Shaping a minibinder for a COQ10 START domain protein

The target is a bilaterian coenzyme Q-binding protein COQ10 START domain-containing protein: MKLAQRAALGYMGGATRTLMRYSMNQMFDVVSEVEHYHKFVPYCKKSQVTSRRPGFLKADLVVGFPPVVESYTSSVTLARPHLVRAVCTEGKLFNHLLTIWKFSPGIHGQPDTCTLDFSVSFEFRSMIHSQMAHVFFSDAVRKNVNSFLVEAQRRYGKESILARRPQIVETS

The starting binder has 63 residues: MRKPTREEVRRKFRELSPDQQRAVRQIVASVSPRGQALVGEYVARGQVEILRRAFLLLFGRLI

Backbone model:
Amino acid sequence: MKLAQRAALGYMGGATRTLMRYSMNQMFDVVSEVEHYHKFVPYCKKSQVTSRRPGFLKADLVVGFPPVVESYTSSVTLARPHLVRAVCTEGKLFNHLLTIWKFSPGIHGQPDTCTLDFSVSFEFRSMIHSQMAHVFFSDAVRKNVNSFLVEAQRRYGKESILARRPQIVETS
Amino acid sequence: MRKPTREEVRRKFRELSPDQQRAVRQIVASVSPRGQALVGEYVARGQVEILRRAFLLLFGRLI
């Protein structure tokens, strides 16, 4: 029922939950500092914050898999240390893209841990691209979330969390 | 419509430009076996450019 609706409308969503051996504030910093994405996010070629105010930023991003290149603007809502929410409504493939990163306590009594909940939803414009989206979705989510885990290790040092893969909690 | 044979995929892959072959290999390395089978279908149908655009938009824009 829900899966059939998503397939028929070209709509897709999914979520992961990962236990991190980094604090909520550390992981919030990795995700919210969009200006650094071009250094570690797969296929991101440019990432420039164009406006910033308390709880909000806009960024211009360029992604590339030559010869294909795409530019877009993301509007990001921030609530430190709990939430990063990104919305993009422009692009040839998607009518709407919503990405939500939530940070909550990890292991009880261990403030240097957190639970990272990532969710993404989008509506795409083409039936052909929807076939690829349904097949590639979990792979794309895992690759993107993993890049942030690797960046956390680079910034904050050695942690066993890299041996674990993001778990897909929900797919469509 | 019908799934291509492995031989058909291999033959079409060899006909791709070096750049297209490199792109297909990068995509295959990034996806599950189910994704790899779909890549083969696109290769056999000569639709590598559609494949690489969709790949970028899925793998590069989930942020």

The site is largely hydrophobic, with target F65 and V68 on one flank and the helix bearing M132, F136 and D139 on the other. The binder's fourth helix and tail make most of the contacts. Every structure and outcome here is computed, not measured. Each step mutates the template, the best binder so far.

1. Q: Binder D19 grazes target P67, and binder S30 grazes target Y43, D139 and K143. Is D19Y+S30V predicted to increase binding, decrease it or leave it unchanged? A: Decrease it sharply. No reliable pose emerges, and such light contacts do not explain why.

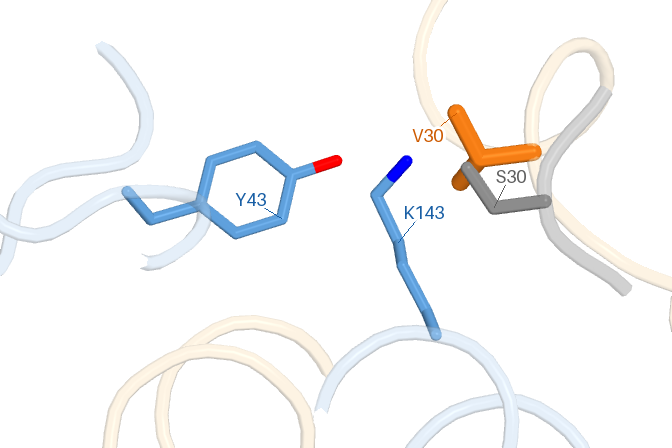
S30V beside target Y43 and K143, with the old side chain gray, the new one orange and target residues blue. Dashes in these pictures mark polar contacts in a single prediction; the text counts only contacts that most of the models share.

2. Q: Binder V39 rests on target F136, while binder I50 brushes target I128 and M132. Does V39W+I50V retain, exceed or fall short of the template's predicted binding? A: It falls far short, with no dependable pose. Tryptophan may be too bulky beside target F136.

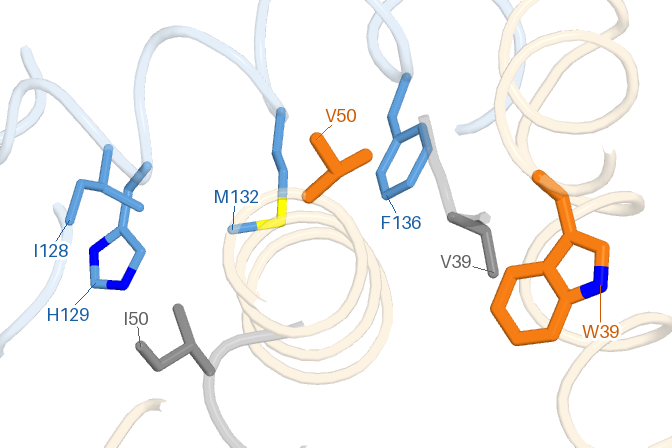
V39W+I50V, laid onto the earlier pose, near target I128, M132 and F136.

3. Q: Binder L57 meets target L93 and F94, binder L58 meets target F122, A133 and F136, and binder I63 meets target Y37, V41 and F148. Is L57R+L58R+I63L likely to reinforce the interaction? A: No, it likely undermines it badly. The binder cannot be placed confidently, plausibly because two charges replace leucines in greasy surroundings.

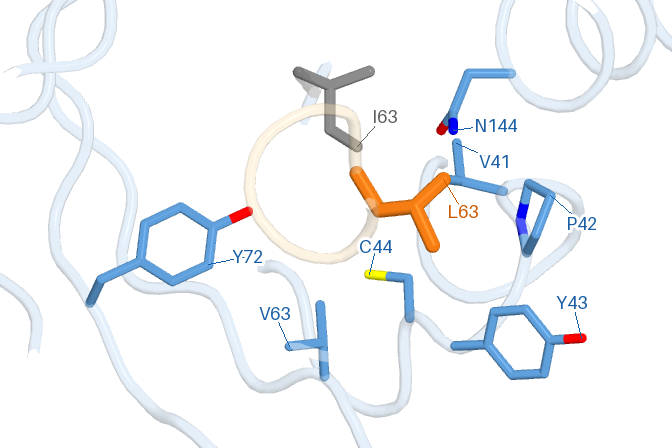
I63L, laid onto the earlier pose, near target V41, Y43 and Y72.

4. Q: Binder A54 touches target M132, and binder G60 skims target P42, Y43, V63 and Y72. With A54D+G60A, would predicted binding strengthen? A: No, it would weaken. A60 gains contact with target V63 and a backbone hydrogen bond to target Y72, but D54 hardly reaches target M132. Aspartate probably suits this nonpolar patch poorly.

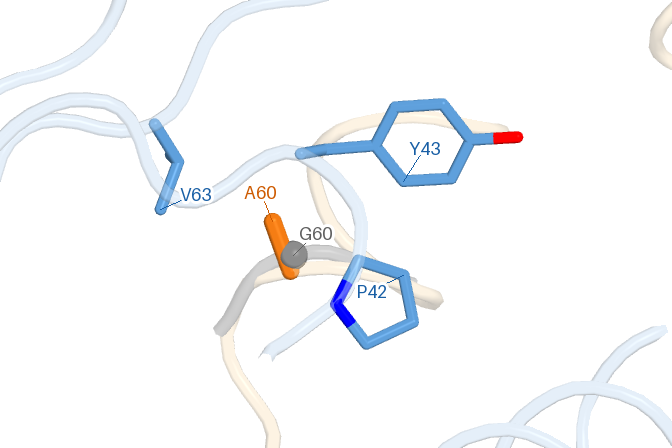
G60A beside target P42, Y43 and V63.

5. Q: Binder S30 lies near target Y43 and K143, and binder L62 contacts target V120, F122, A140 and V141. How is S30D+L62F expected to affect binding? A: It is about unchanged, so the template stays. D30 hydrogen-bonds to target Y43 and forms a salt bridge with target K143, while F62 reaches target F118. Binder I63 loses target F148, so gains and losses may cancel.

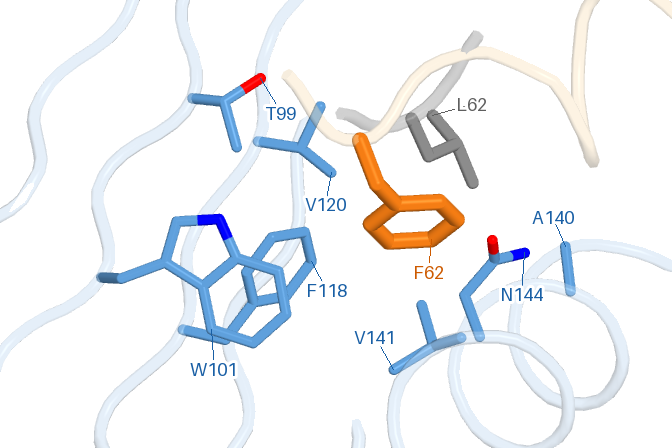
L62F among target W101, F118, V141 and N144.

6. Q: Binder Y42 touches target M132, and binder R52 lies along target F65 to V68. Binder R61 pairs with target E70 and leans on target Y72 and F94. How does Y42F+R52H+R61M compare with the template in predicted binding? A: It exceeds it and becomes the template. F42 adds target I128, and H52 hydrogen-bonds to the backbone of target F65. M61 gives up the salt bridge and nestles among target V63, Y72, F94 and L97. That hydrophobic fit may help, though no mutation is tested alone.

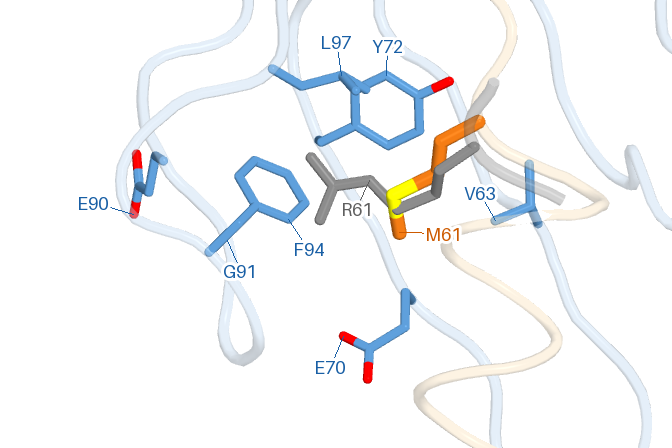
R61M among target V63, E70, Y72, F94 and L97.

7. Q: Binder V39 now only grazes target F136, and binder A54 touches target M132. Is V39A+A54Y likely to reinforce the interaction? A: Yes, it likely does, and both mutations join the template. A39 makes no lasting contact. Y54 fits against target F122, F124, M132 and A133, hydrogen-bonding to the A133 backbone. Its ring plausibly fills space that alanine and aspartate leave empty, though V39A may contribute.

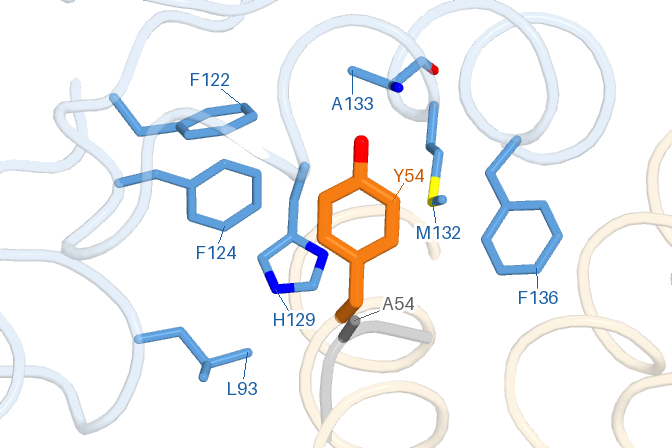
A54Y among target F122, F124, M132 and A133.

8. Q: Binder L58 rests on target F122 and F136. Binder I63 now occupies a pocket of target V34, Y37, L61, V76 and A86, its backbone bonded to target Y72 and S74. Would L58S+I63G strengthen predicted binding? A: No, it would weaken it. Both new residues make only faint contact, probably leaving hydrophobic space unfilled.

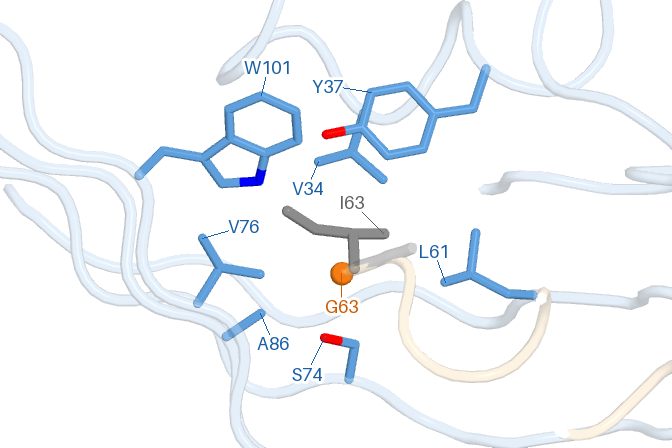
I63G near target V34, Y37, L61 and V76.

9. Q: Binder A23 sits against target F65, and binder I63 fills its pocket. What is the predicted effect of A23L+I63M on binding? A: A large decrease. L23 still touches target F65, and M63 keeps the pocket contacts and adds target V84. Binder S30 loses its hydrogen bond to target Y43 and binder F55 leaves target F65, hinting that the new shapes disturb the fit.

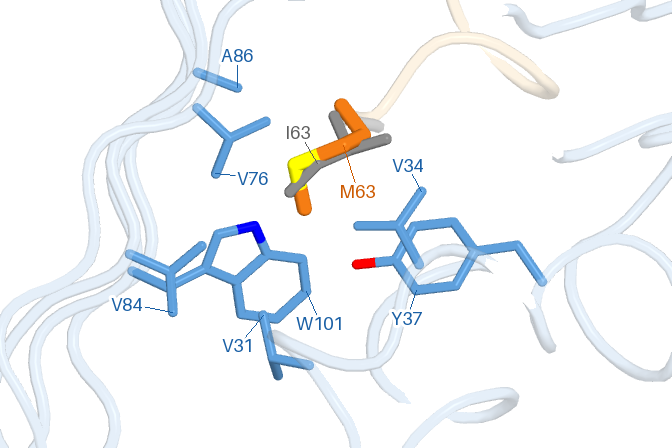
I63M among target V34, Y37, V76 and V84.

10. Q: Binder Q20 brushes target P67, binder A23 meets target F65, and binder I63 is in its pocket. Is Q20W+A23I+I63M expected to match the template's binding? A: No, it falls far short. Neither W20 nor I23 holds steady contact, and M63 trades target L61 for V84 and W101. This step shares I63M with the last, but both also enlarge binder position 23, so either change could be responsible.

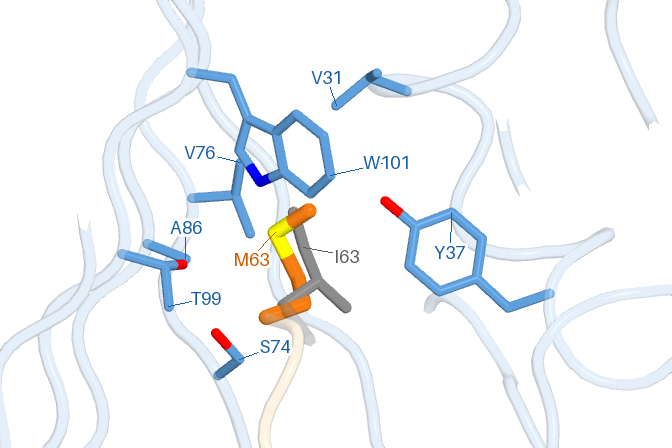
I63M among target Y37, V76, A86 and W101.

11. Q: Binder A23 touches target F65, and binder G35 skims target V135, F136 and D139. Binder L62 now lies on target N144 and F148, its backbone bonded to target W101. Is A23S+G35N+L62N likely to reinforce the interaction? A: No, it likely undermines it severely. N35 hydrogen-bonds to target V135 and D139, and N62 to target N144. However, S23 loosens from target F65, and binder F59 loses target F136. The new polar bonds apparently cannot repay the lost packing.

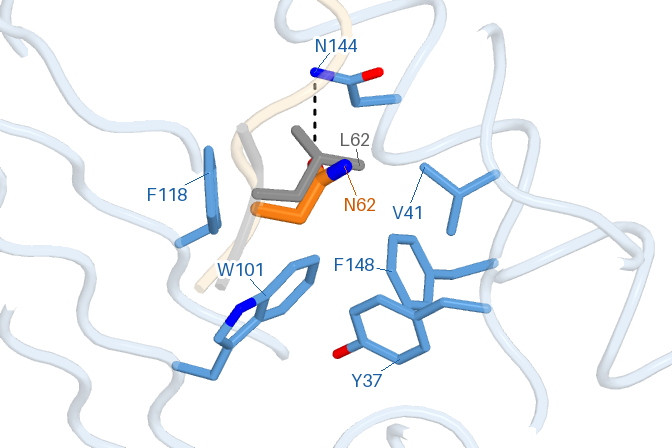
L62N near target W101, N144 and F148.

12. Q: Binder F42 contacts target H129 and M132, and binder L62 contacts target N144 and F148. With F42L+L62F, would predicted binding strengthen? A: No, it would weaken greatly. L42 has no stable contact, and F62 loses target F148. L62F was tolerated in step 5, which may implicate the lost ring at 42, but the tail's surroundings have since changed.

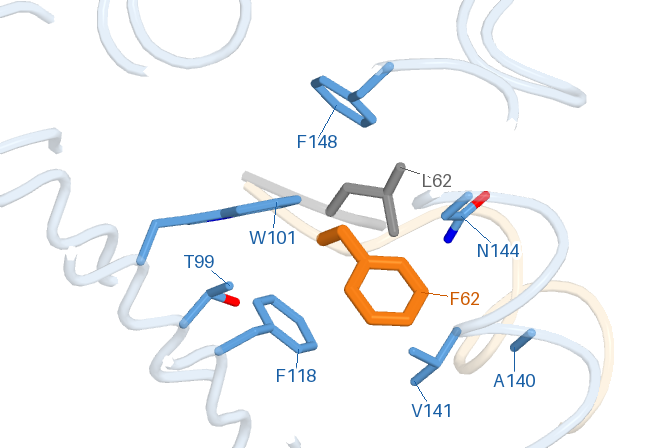
L62F near target W101, F118, N144 and F148.

13. Q: Binder F55 lies on target Y43 and F65, and binder L56 on target G64, F65 and V68. Is F55Y+L56T predicted to raise or lower binding, or neither? A: Lower it steeply. Y55 hydrogen-bonds to target Y43, while binder S30 loses that bond, suggesting a mere exchange. The shorter T56 touches target V63 and V68 but leaves G64 and F65.

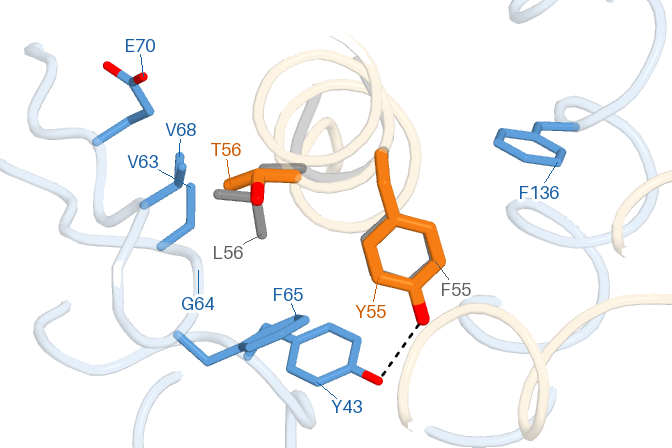
F55Y+L56T near target Y43, V63, F65 and V68.

14. Q: Binder H52 bonds to the backbone of target F65, binder R53 forms a salt bridge with target E70, and binder L56 covers target G64, F65 and V68. Does H52L+R53Q+L56K retain the template's predicted binding? A: No, it falls far short. The hydrogen bond and salt bridge vanish, and K56 touches only target E70. None of the three now contacts target F65, probably loosening this flank.

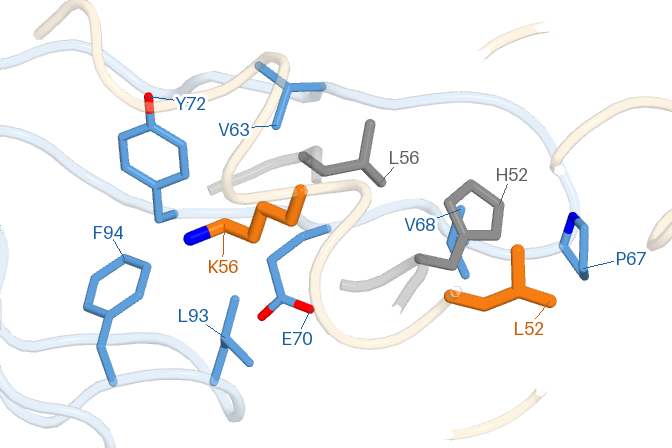
H52L+L56K near target P67, V68 and E70.

15. Q: Binder L56 meets target G64, F65 and V68, and binder L62 meets target N144 and F148. Binder F59 spans target Y43, F136, D139, A140 and K143. Is L56M+F59K+L62Y likely to reinforce the interaction? A: No, it likely undermines it heavily. M56 swaps target V68 for Y43 and Y62 broadens its contacts, but K59 keeps only target Y43. Losing that well-connected ring is the likeliest cause.

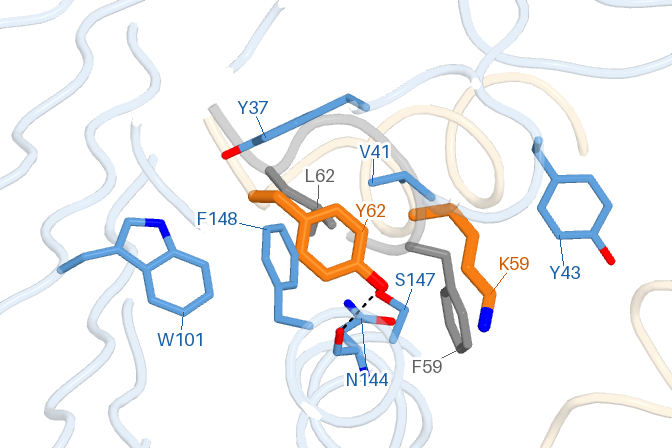
F59K+L62Y near target Y43, W101, N144 and F148.

16. Q: Binder A23 and L56 both press on target F65. Would A23G+L56Q strengthen predicted binding? A: No, it would weaken it greatly. G23 scarcely reaches target F65, Q56 turns to target V68 and E70, and binder H52 also lets go of F65. Uncovering that ring probably outweighs Q56's new hydrogen bond to the target V68 backbone.

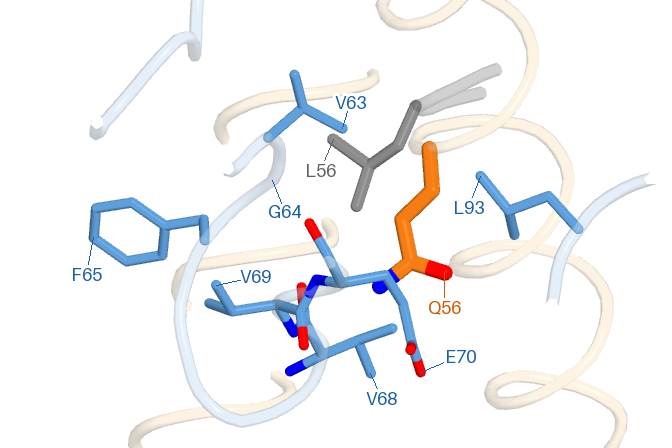
L56Q near target F65, V68 and E70.

The best design comes from step 7 and carries V39A+Y42F+R52H+A54Y+R61M. It has a confidently modelled interface and is predicted to bind far better than the start: MRKPTREEVRRKFRELSPDQQRAVRQIVASVSPRGQALAGEFVARGQVEILHRYFLLLFGMLI

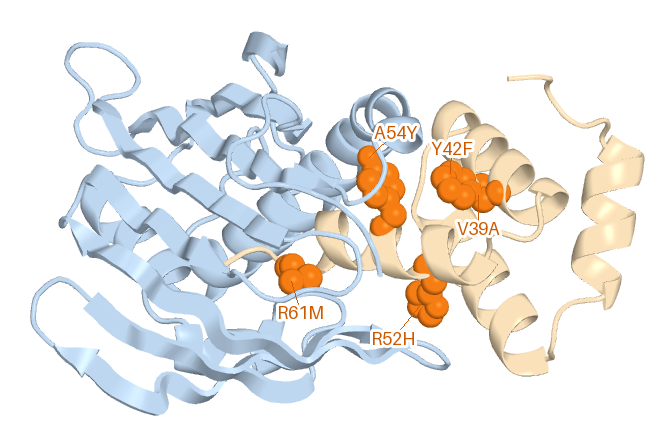
The final complex, with the target pale blue, the binder pale orange and the changed side chains as orange spheres.

The predictions favor a close hydrophobic fit, though mutations always come in groups, so individual preferences are inferred. On the binder, keep aromatic rings at 42 and 54 near target M132, and phenylalanines at 55 and 59 against target Y43. Leucines at 57 and 58 suit the phenylalanines around target F122. Binder A23, H52 and L56 cover target F65. In the tail, the models favor methionine at 61 by target F94, leucine at 62 by target F148, and isoleucine at 63 in the pocket by target Y37. Preserve the polar links from binder S30, S32 and R53 to target Y43, D139 and E70, respectively. Avoid charges at binder positions 54 and 56 to 59, bulk at 39, resizing 23 or 63, and trading packing for extra hydrogen bonds.